# Fitting a nanobody to a bacterial phosphatidylethanolamine-binding protein

The starting design is a 126-residue nanobody that sets its CDR2 and CDR3 against a loop-rich surface of a bacterial phosphatidylethanolamine-binding protein. Every structure here, and every gain, loss or neutral effect, is computed rather than measured.

Target: MTIKSPAFEQNQSIPVLYTCEGDDINPSLVFSDIPENTKSLALIMSDPDAPRGTFTHWLIWNISPELTEIEENEWPEGAEQGLNDGGSLGYMGPCPGQGIHHYHFTLYALSKKLDVNSNIKKEGLEREIETCLIEKAELMGLYRRQN

Starting nanobody: QVQLQESGGGLVQAGGSLRLSCAASERILSFAAMGWFRQGPGKEREFAAAITIFYGKTYYADSVKGRFTISRDNDKNTVYLQMNSLKPDDTAVYYCAASLYNLGPKYREPKYADYWGQGTQVTVSS

Predicted complex (target, then binder):
């Protein structure tokens, strides 16, 4: 299983458009080689370099296993989004205080759909994922504030 | 249940100023963005201004840029629209709106707002 973005390569810079210095919208993400017994996908975007510990930027689950792409500034019909660490639902773009931060987009292939509340946080979602995980894959992008 | 309450509308002469307020019934940090739309006589509801709550990034319609300023006070759970150099064409019902999701440019489109206020009338006379 593979996760990529047409907007940036693995270990490369995330374009400004997807950050607090741009439009703060999700990049397009492309999924490949999803295990055939997959019933749903989940994705967690996180920054482990934040000064108060890992910052959760995006929680999304119940993505159709037949989906091959999340489009820019969209999320799939039927998918659910949880609270980011800014306190809102869905995607929150990179906005590092100092230095270069590493932003991890972790894709999870699951053997069932999840029945969880939209108020769930990263740790709760990870516990639910652990009960039904088939495979995971990761895309990592970099960002440093330009201003 | 989220409620948005507008205030500060009224009658003002052209060239004058008004300040609109939108108070939320819960913490505005629970929203990705809040903003203002307006509907003039015989017109469709149109975007005026928005602010993202966490980062404080502002968006303006071209028709109000430079004259209107949106701001927020997270401690008071309130968003403000300072309207200066008002024109008769600014006459409209002004609606506060809030979005749960980060939508970037889509904050300009009414269909992506999750909550609406009741509206407050602004009338600009010549």
């Amino acid at each position: 299983m593979t996760i990529k973005s047409p907007a940036f390569e693995q270990n490369q810079s995330i374009p400004v458009l997807y950050t607090c210095e741009g439009d703060d919208i999700n990049p397009s993400l492309v999924f490949s080689d999803i295990p055939e017994n997959t019933k749903s996908l989940a994705l967690i975007m996180s920054d482990p370099d934040a000064p108060r510990g890992t910052f959760t930027h995006w929680l999304i689950w119940n993505i159709s296993p037949e989906l091959t792409e999340i489009e820019e500034n969209e999320w799939p019909e039927g998918a659910e989004q949880g609270l980011n660490d800014g306190g809102s639902l869905g995607y929150m773009g990179p906005c590092p205080g100092q230095g270069i931060h590493h932003y991890h987009f972790t894709l999870y292939a699951l053997s069932k759909k999840l029945d969880v509340n939209s108020n769930i946080k990263k740790e709760g979602l990870e516990r639910e994922i652990e009960t039904c995980l088939i495979e995971k894959a990761e895309l990592m992008g970099l960002y440093r504030r330009q201003n | 249940q989220v409620q948005l309450q507008e205030s500060g509308g009224g009658l003002v002469q052209a060239g004058g100023s008004l300040r609109l307020s939108c108070a939320a019934s819960e913490r505005i940090l629970s929203f990705a963005a809040m903003g203002w739309f307006r509907q003039g006589p015989g017109k469709e509801r149109e975007f005026a201004a928005a602010i993202t709550i966490f980062y404080g990034k502002t968006y303006y319609a071209d028709s109000v840029k430079g004259r209107f300023t949106i701001s927020r006070d997270n401690d008071k759970n309130t968003v403000y629209l300072q309207m200066n150099s008002l024109k008769p064409d600014d006459t409209a019902v002004y609606y506060c709106a809030a979005s749960l999701y980060n939508l970037g440019p889509k904050y300009r489109e009414p269909k992506y707002a999750d909550y609406w206020g009741q509206g407050t009338q602004v009338t600009v006379s010549s």

Numbering runs sequentially along each chain and follows no antibody scheme. In the binder's CDR2, F54 lies against target G86 and M92. Binder Y55 nestles among target C20, D24, M92 and C95 and hydrogen-bonds to the G93 backbone, while binder K57 reaches target G22.

In CDR3, binder L100 pairs backbones with target L89, and Y101 covers target W75, Q81 and L89. Binder N102 hydrogen-bonds to target D24 and Y91, L103 meets target N73 and W75, P105 rests on target D23, and K106 forms a salt bridge with target E74. Each variant is built on the best design so far, called the template, and compared with it.

## 1. K57T

Does K57T leave binding unchanged?

Yes, predicted binding is about the same. The lysine hydrogen-bonds to the backbone of target G22, whereas the shorter threonine only grazes target C20. That bond appears to be worth little, perhaps because water can replace it. The mutation is not adopted.

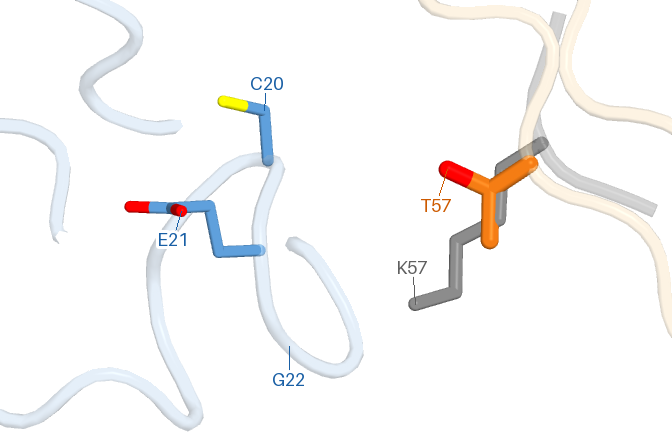
K57T beside target C20, E21 and G22, with the old side chain in gray, the new one in orange and target residues in blue. Each close-up shows one of several predicted models, with close polar atoms joined by dashes; a bond that most other predictions lack is treated as absent in the text.

## 2. L103I

What happens to binding when the binder carries L103I?

Predicted binding stays level, and the template stands. Isoleucine loses leucine's contact with target W75 but keeps the hydrogen bond from its own backbone to target N73. This suggests that side-chain packing at this CDR3 position is dispensable.

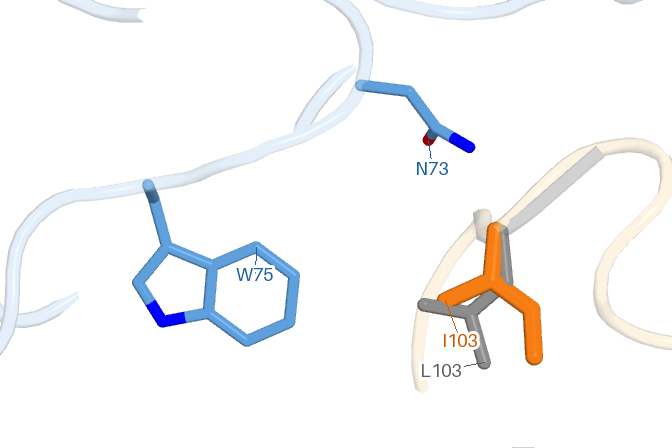
L103I with target N73 and W75.

## 3. Y101Q

At a best estimate, does Y101Q strengthen, weaken or preserve binding?

It weakens binding, by this prediction. Glutamine still touches target W75 and L89, and it trades packing against target Q81 for a hydrogen bond. A flexible amide probably cannot replace the broad surface of an aromatic ring, even with that new bond. The template keeps Y101.

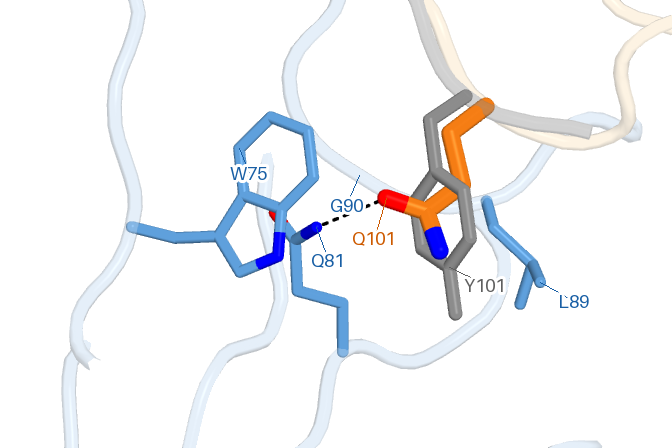
Y101Q with target W75, Q81, L89 and G90.

## 4. K106Q

What outcome would you predict for complex formation with K106Q?

Complex formation is predicted to be disfavoured, so K106 stays. Lysine lies against target N73, bonds to its backbone and pairs with the negative charge of target E74. Neutral glutamine merely brushes N73, and binder L103 also loses contact with target W75. Since L103I sheds that contact harmlessly, the lysine's own interactions are the likelier loss.

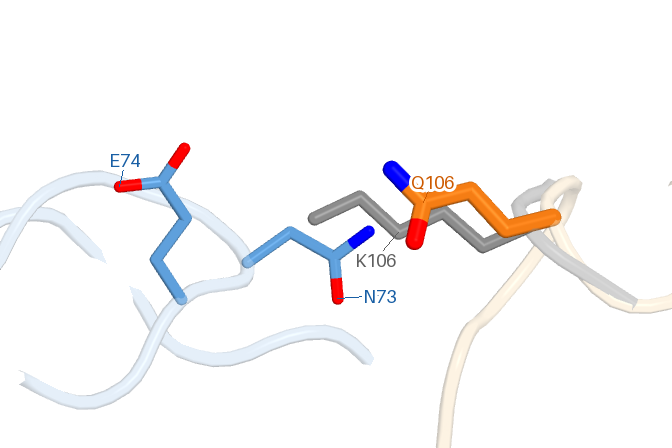
K106Q with target N73 and E74.

## 5. Y101T/N102K

Would Y101T/N102K hurt how this binder sticks to the target?

Yes, it is predicted to hurt badly, and the pair is dropped. The variant cannot be placed reliably on the target, so its contacts are unknown. Threonine removes the ring that covers target W75, Q81 and L89, and lysine may be too long to copy asparagine's bonds to target D24 and Y91. Neither mutation can be blamed alone.

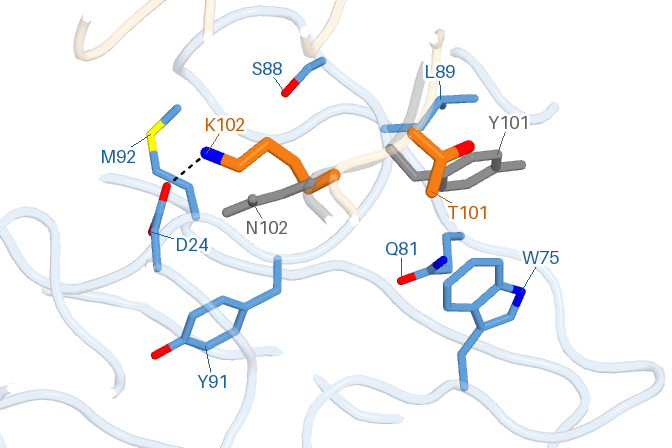
Y101T/N102K with target D24, W75, Q81, S88, L89, Y91 and M92.

## 6. L103D/P105V

Does L103D/P105V leave binding unchanged?

No, predicted binding falls steeply, and no dependable arrangement of the complex emerges. Aspartate brings a negative charge to a site beside target W75, in an already acidic neighbourhood. Valine replaces a proline that rests on target D23 and may stiffen CDR3. Either change or both could be responsible, and neither is kept.

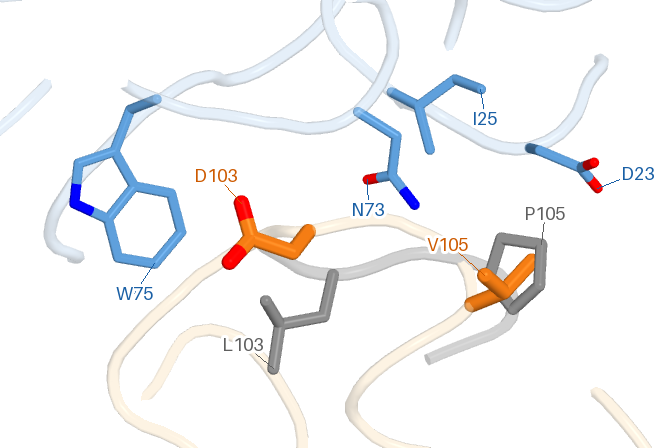
L103D/P105V with target D23, I25, N73 and W75.

## 7. N102I

What happens to binding when the binder carries N102I?

Binding is expected to deteriorate. Asparagine hydrogen-bonds to the side chain of target D24 and to the backbones of D24 and Y91. Isoleucine presses against target D24 and M92 but makes none of those bonds, which probably leaves polar groups covered and unpartnered. The template retains N102.

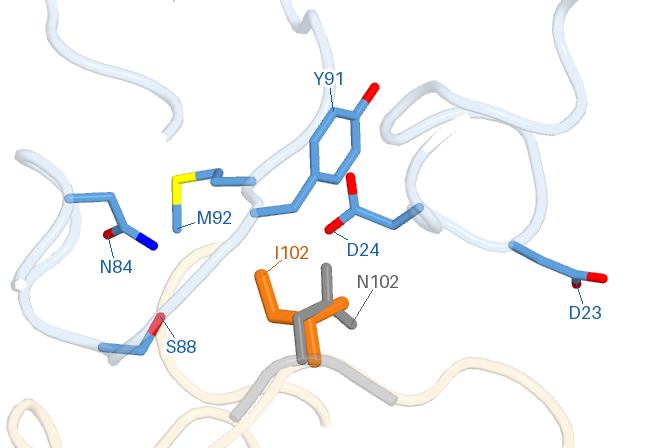
N102I with target D23, D24, N84, S88, Y91 and M92.

## 8. F54L/Y101L

Is F54L/Y101L likeliest to strengthen, weaken or preserve binding?

It weakens binding greatly, by this computed estimate, and is discarded. The template's rings meet separate target patches, F54 at G86 and M92, and Y101 at W75, Q81 and L89. Leucine is hydrophobic too, but smaller and not flat, so shape may matter. The variant has no trustworthy placement, and the two effects cannot be separated.

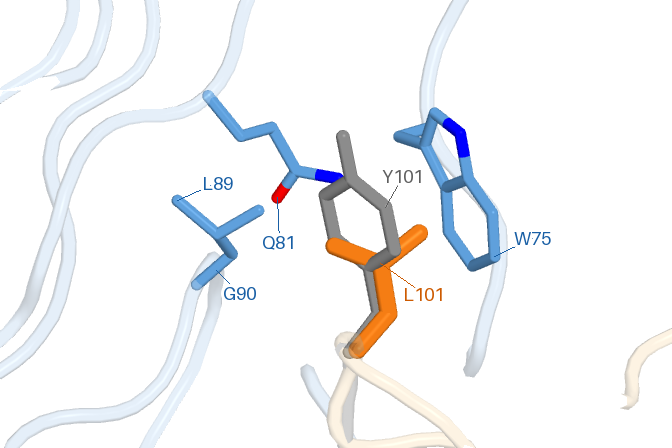
The Y101L mutation with target W75, Q81, L89 and G90.

## 9. Y59N

How would you predict Y59N to affect complex formation?

It is predicted to leave complex formation essentially unaffected. This CDR2 tyrosine only skims target G22 and D23, and asparagine makes no lasting contact. A ring at the rim apparently contributes little. The template is unchanged.

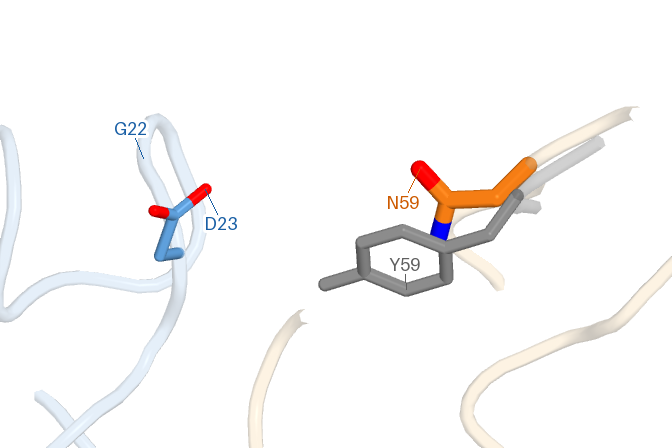
Y59N with target G22 and D23.

## 10. Y55R

Would Y55R hurt the binder's hold on the target?

No, it is actually predicted to help. Arginine preserves tyrosine's contacts with target C20, M92 and C95 and its bond to the G93 backbone, and it forms a salt bridge with target D24. Binder N102 meanwhile gives up its packing against D24 and its bond to that side chain. A long residue with a positive tip seems to suit this partly hydrophobic, partly acidic site. The Y55R variant becomes the template.

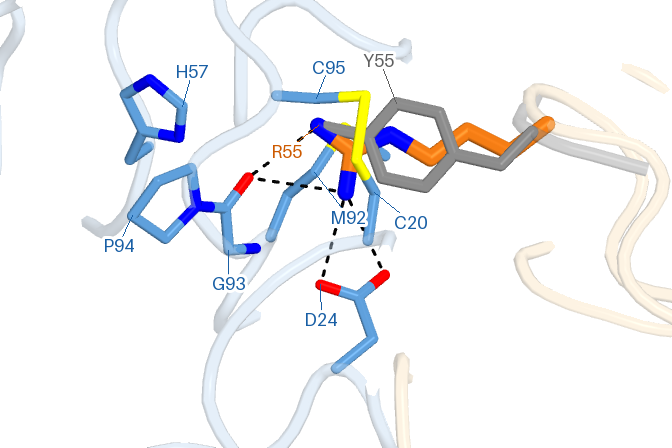
Y55R with target C20, D24, H57, M92, G93, P94 and C95.

## 11. L29E/L103G

Does L29E/L103G leave binding unchanged?

No, predicted binding goes up, and both mutations join Y55R in the template. In CDR1, leucine faintly touches target G87, and glutamate is similarly light on G86 and G87. Glycine at binder position 103 keeps the backbone bond to target N73 and gives up target W75, which binder Y112 now contacts. Removing the side chain may let CDR3 settle differently, but neither mutation can claim the gain alone.

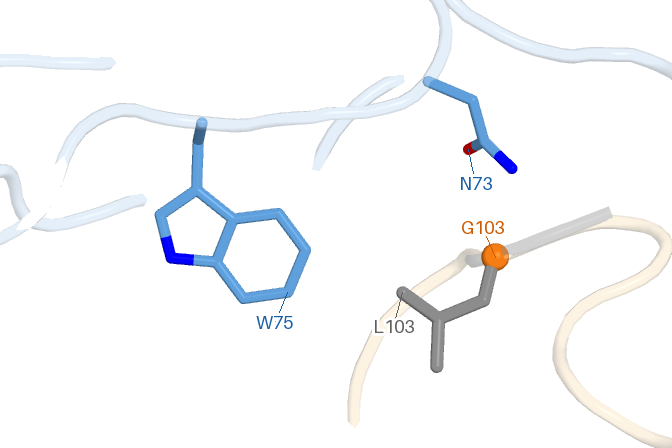
The L103G mutation with target N73 and W75.

## 12. L100M

What happens to binding when the binder carries L100M?

Modelled binding deteriorates, so L100 remains. In the current template, leucine engages target L89 through a hydrogen bond between backbones. Methionine keeps that bond and adds packing against L89, so the contacts do not explain the decline.

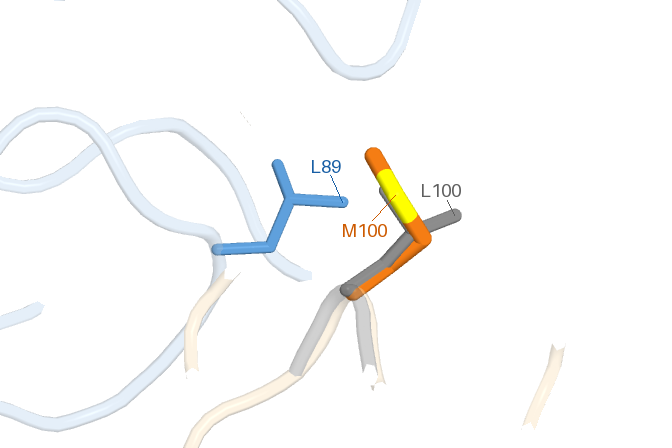
L100M with target L89.

## 13. A32S/L100I

What is your best estimate: does A32S/L100I strengthen, weaken or preserve binding?

It weakens predicted binding and is not carried forward. Binder position 32, in CDR1, only grazes target S88 as either residue. Isoleucine at position 100 touches target L89 but loses the backbone hydrogen bond. Branching close to the main chain may disturb that pairing, though A32S could also contribute.

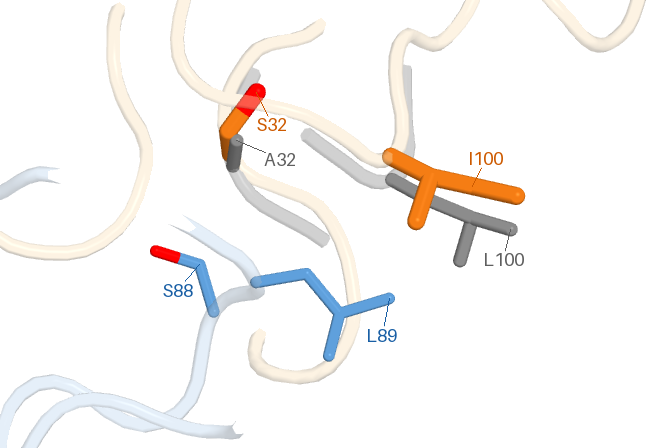
A32S/L100I with target S88 and L89.

## 14. E29R

What effect on complex formation would you predict from E29R?

Complex formation is predicted to be disfavoured, and E29 stays. Glutamate skims target G86 and G87, and arginine only G87, too small a difference to explain much. Longer-range charge effects or the shape of CDR1 may be involved. This comparison does not show whether glutamate beats the original leucine.

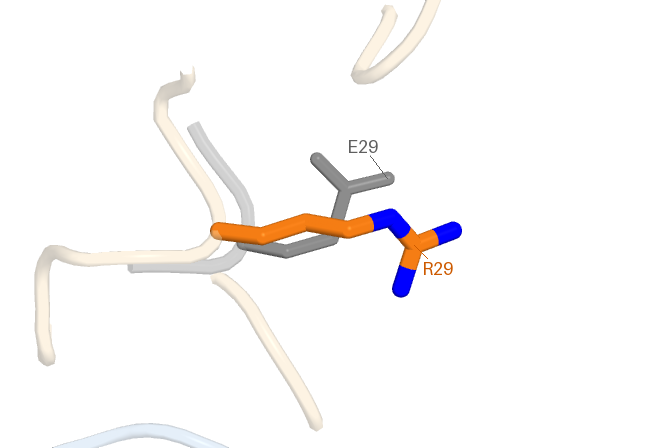
E29R, with no target residue near enough to be drawn.

## 15. R55T

Would R55T hurt how this binder sticks?

Yes, it is predicted to hurt severely, so R55 is retained. Threonine reaches only target C20, losing M92, C95, the D24 salt bridge and the G93 bond. Binder N102 also loses its hydrogen bond to target S88 and its backbone pairing with target L89. A long side chain here probably both fills its own site and helps keep CDR3 seated.

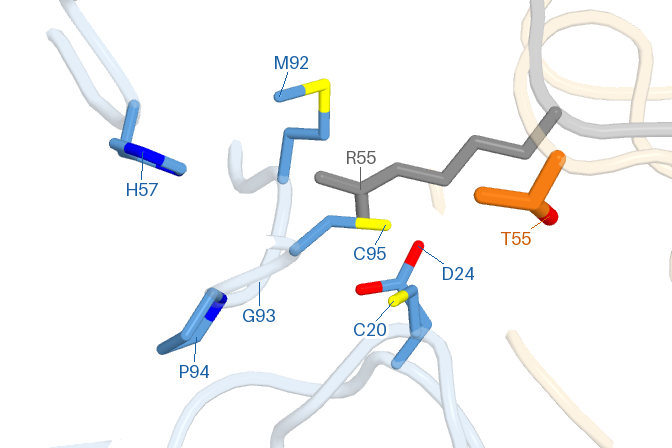
R55T with target C20, D24, H57, M92, G93, P94 and C95.

## What this target asks of a binder

The best design overall carries L29E/Y55R/L103G and is predicted to bind far better than the starting nanobody, with a confidently modelled interface.

Final nanobody: QVQLQESGGGLVQAGGSLRLSCAASERIESFAAMGWFRQGPGKEREFAAAITIFRGKTYYADSVKGRFTISRDNDKNTVYLQMNSLKPDDTAVYYCAASLYNGGPKYREPKYADYWGQGTQVTVSS

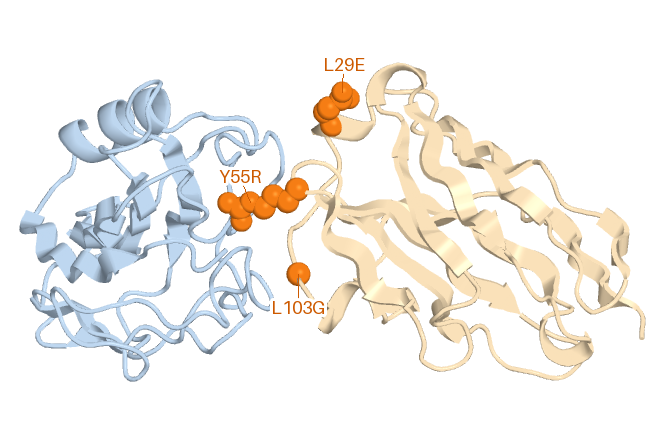
The whole final complex, with the target in pale blue, the binder in pale orange and side chains that differ from the start as orange spheres.

In the binder's CDR2, the predictions favour a long, positive side chain at position 55 that spans target C20, M92 and C95 and pairs with D24. In CDR3, they favour leucine at 100 with its backbone bonded to target L89, an aromatic ring at 101 against target W75, a compact hydrogen-bonding residue at 102, and a positive charge at 106 facing target E74.

Binder G103 and E29 are favoured as a pair. Binder F54 and P105 are prudent to keep, although each is changed only alongside another mutation, while positions 57 and 59 tolerate the smaller polar residues tried.

The predictions argue against a short residue at binder position 55, losing the ring at 101, a hydrophobic replacement at 102, neutralising 106, arginine at 29, and treating other hydrophobic residues as equivalent to leucine at 100.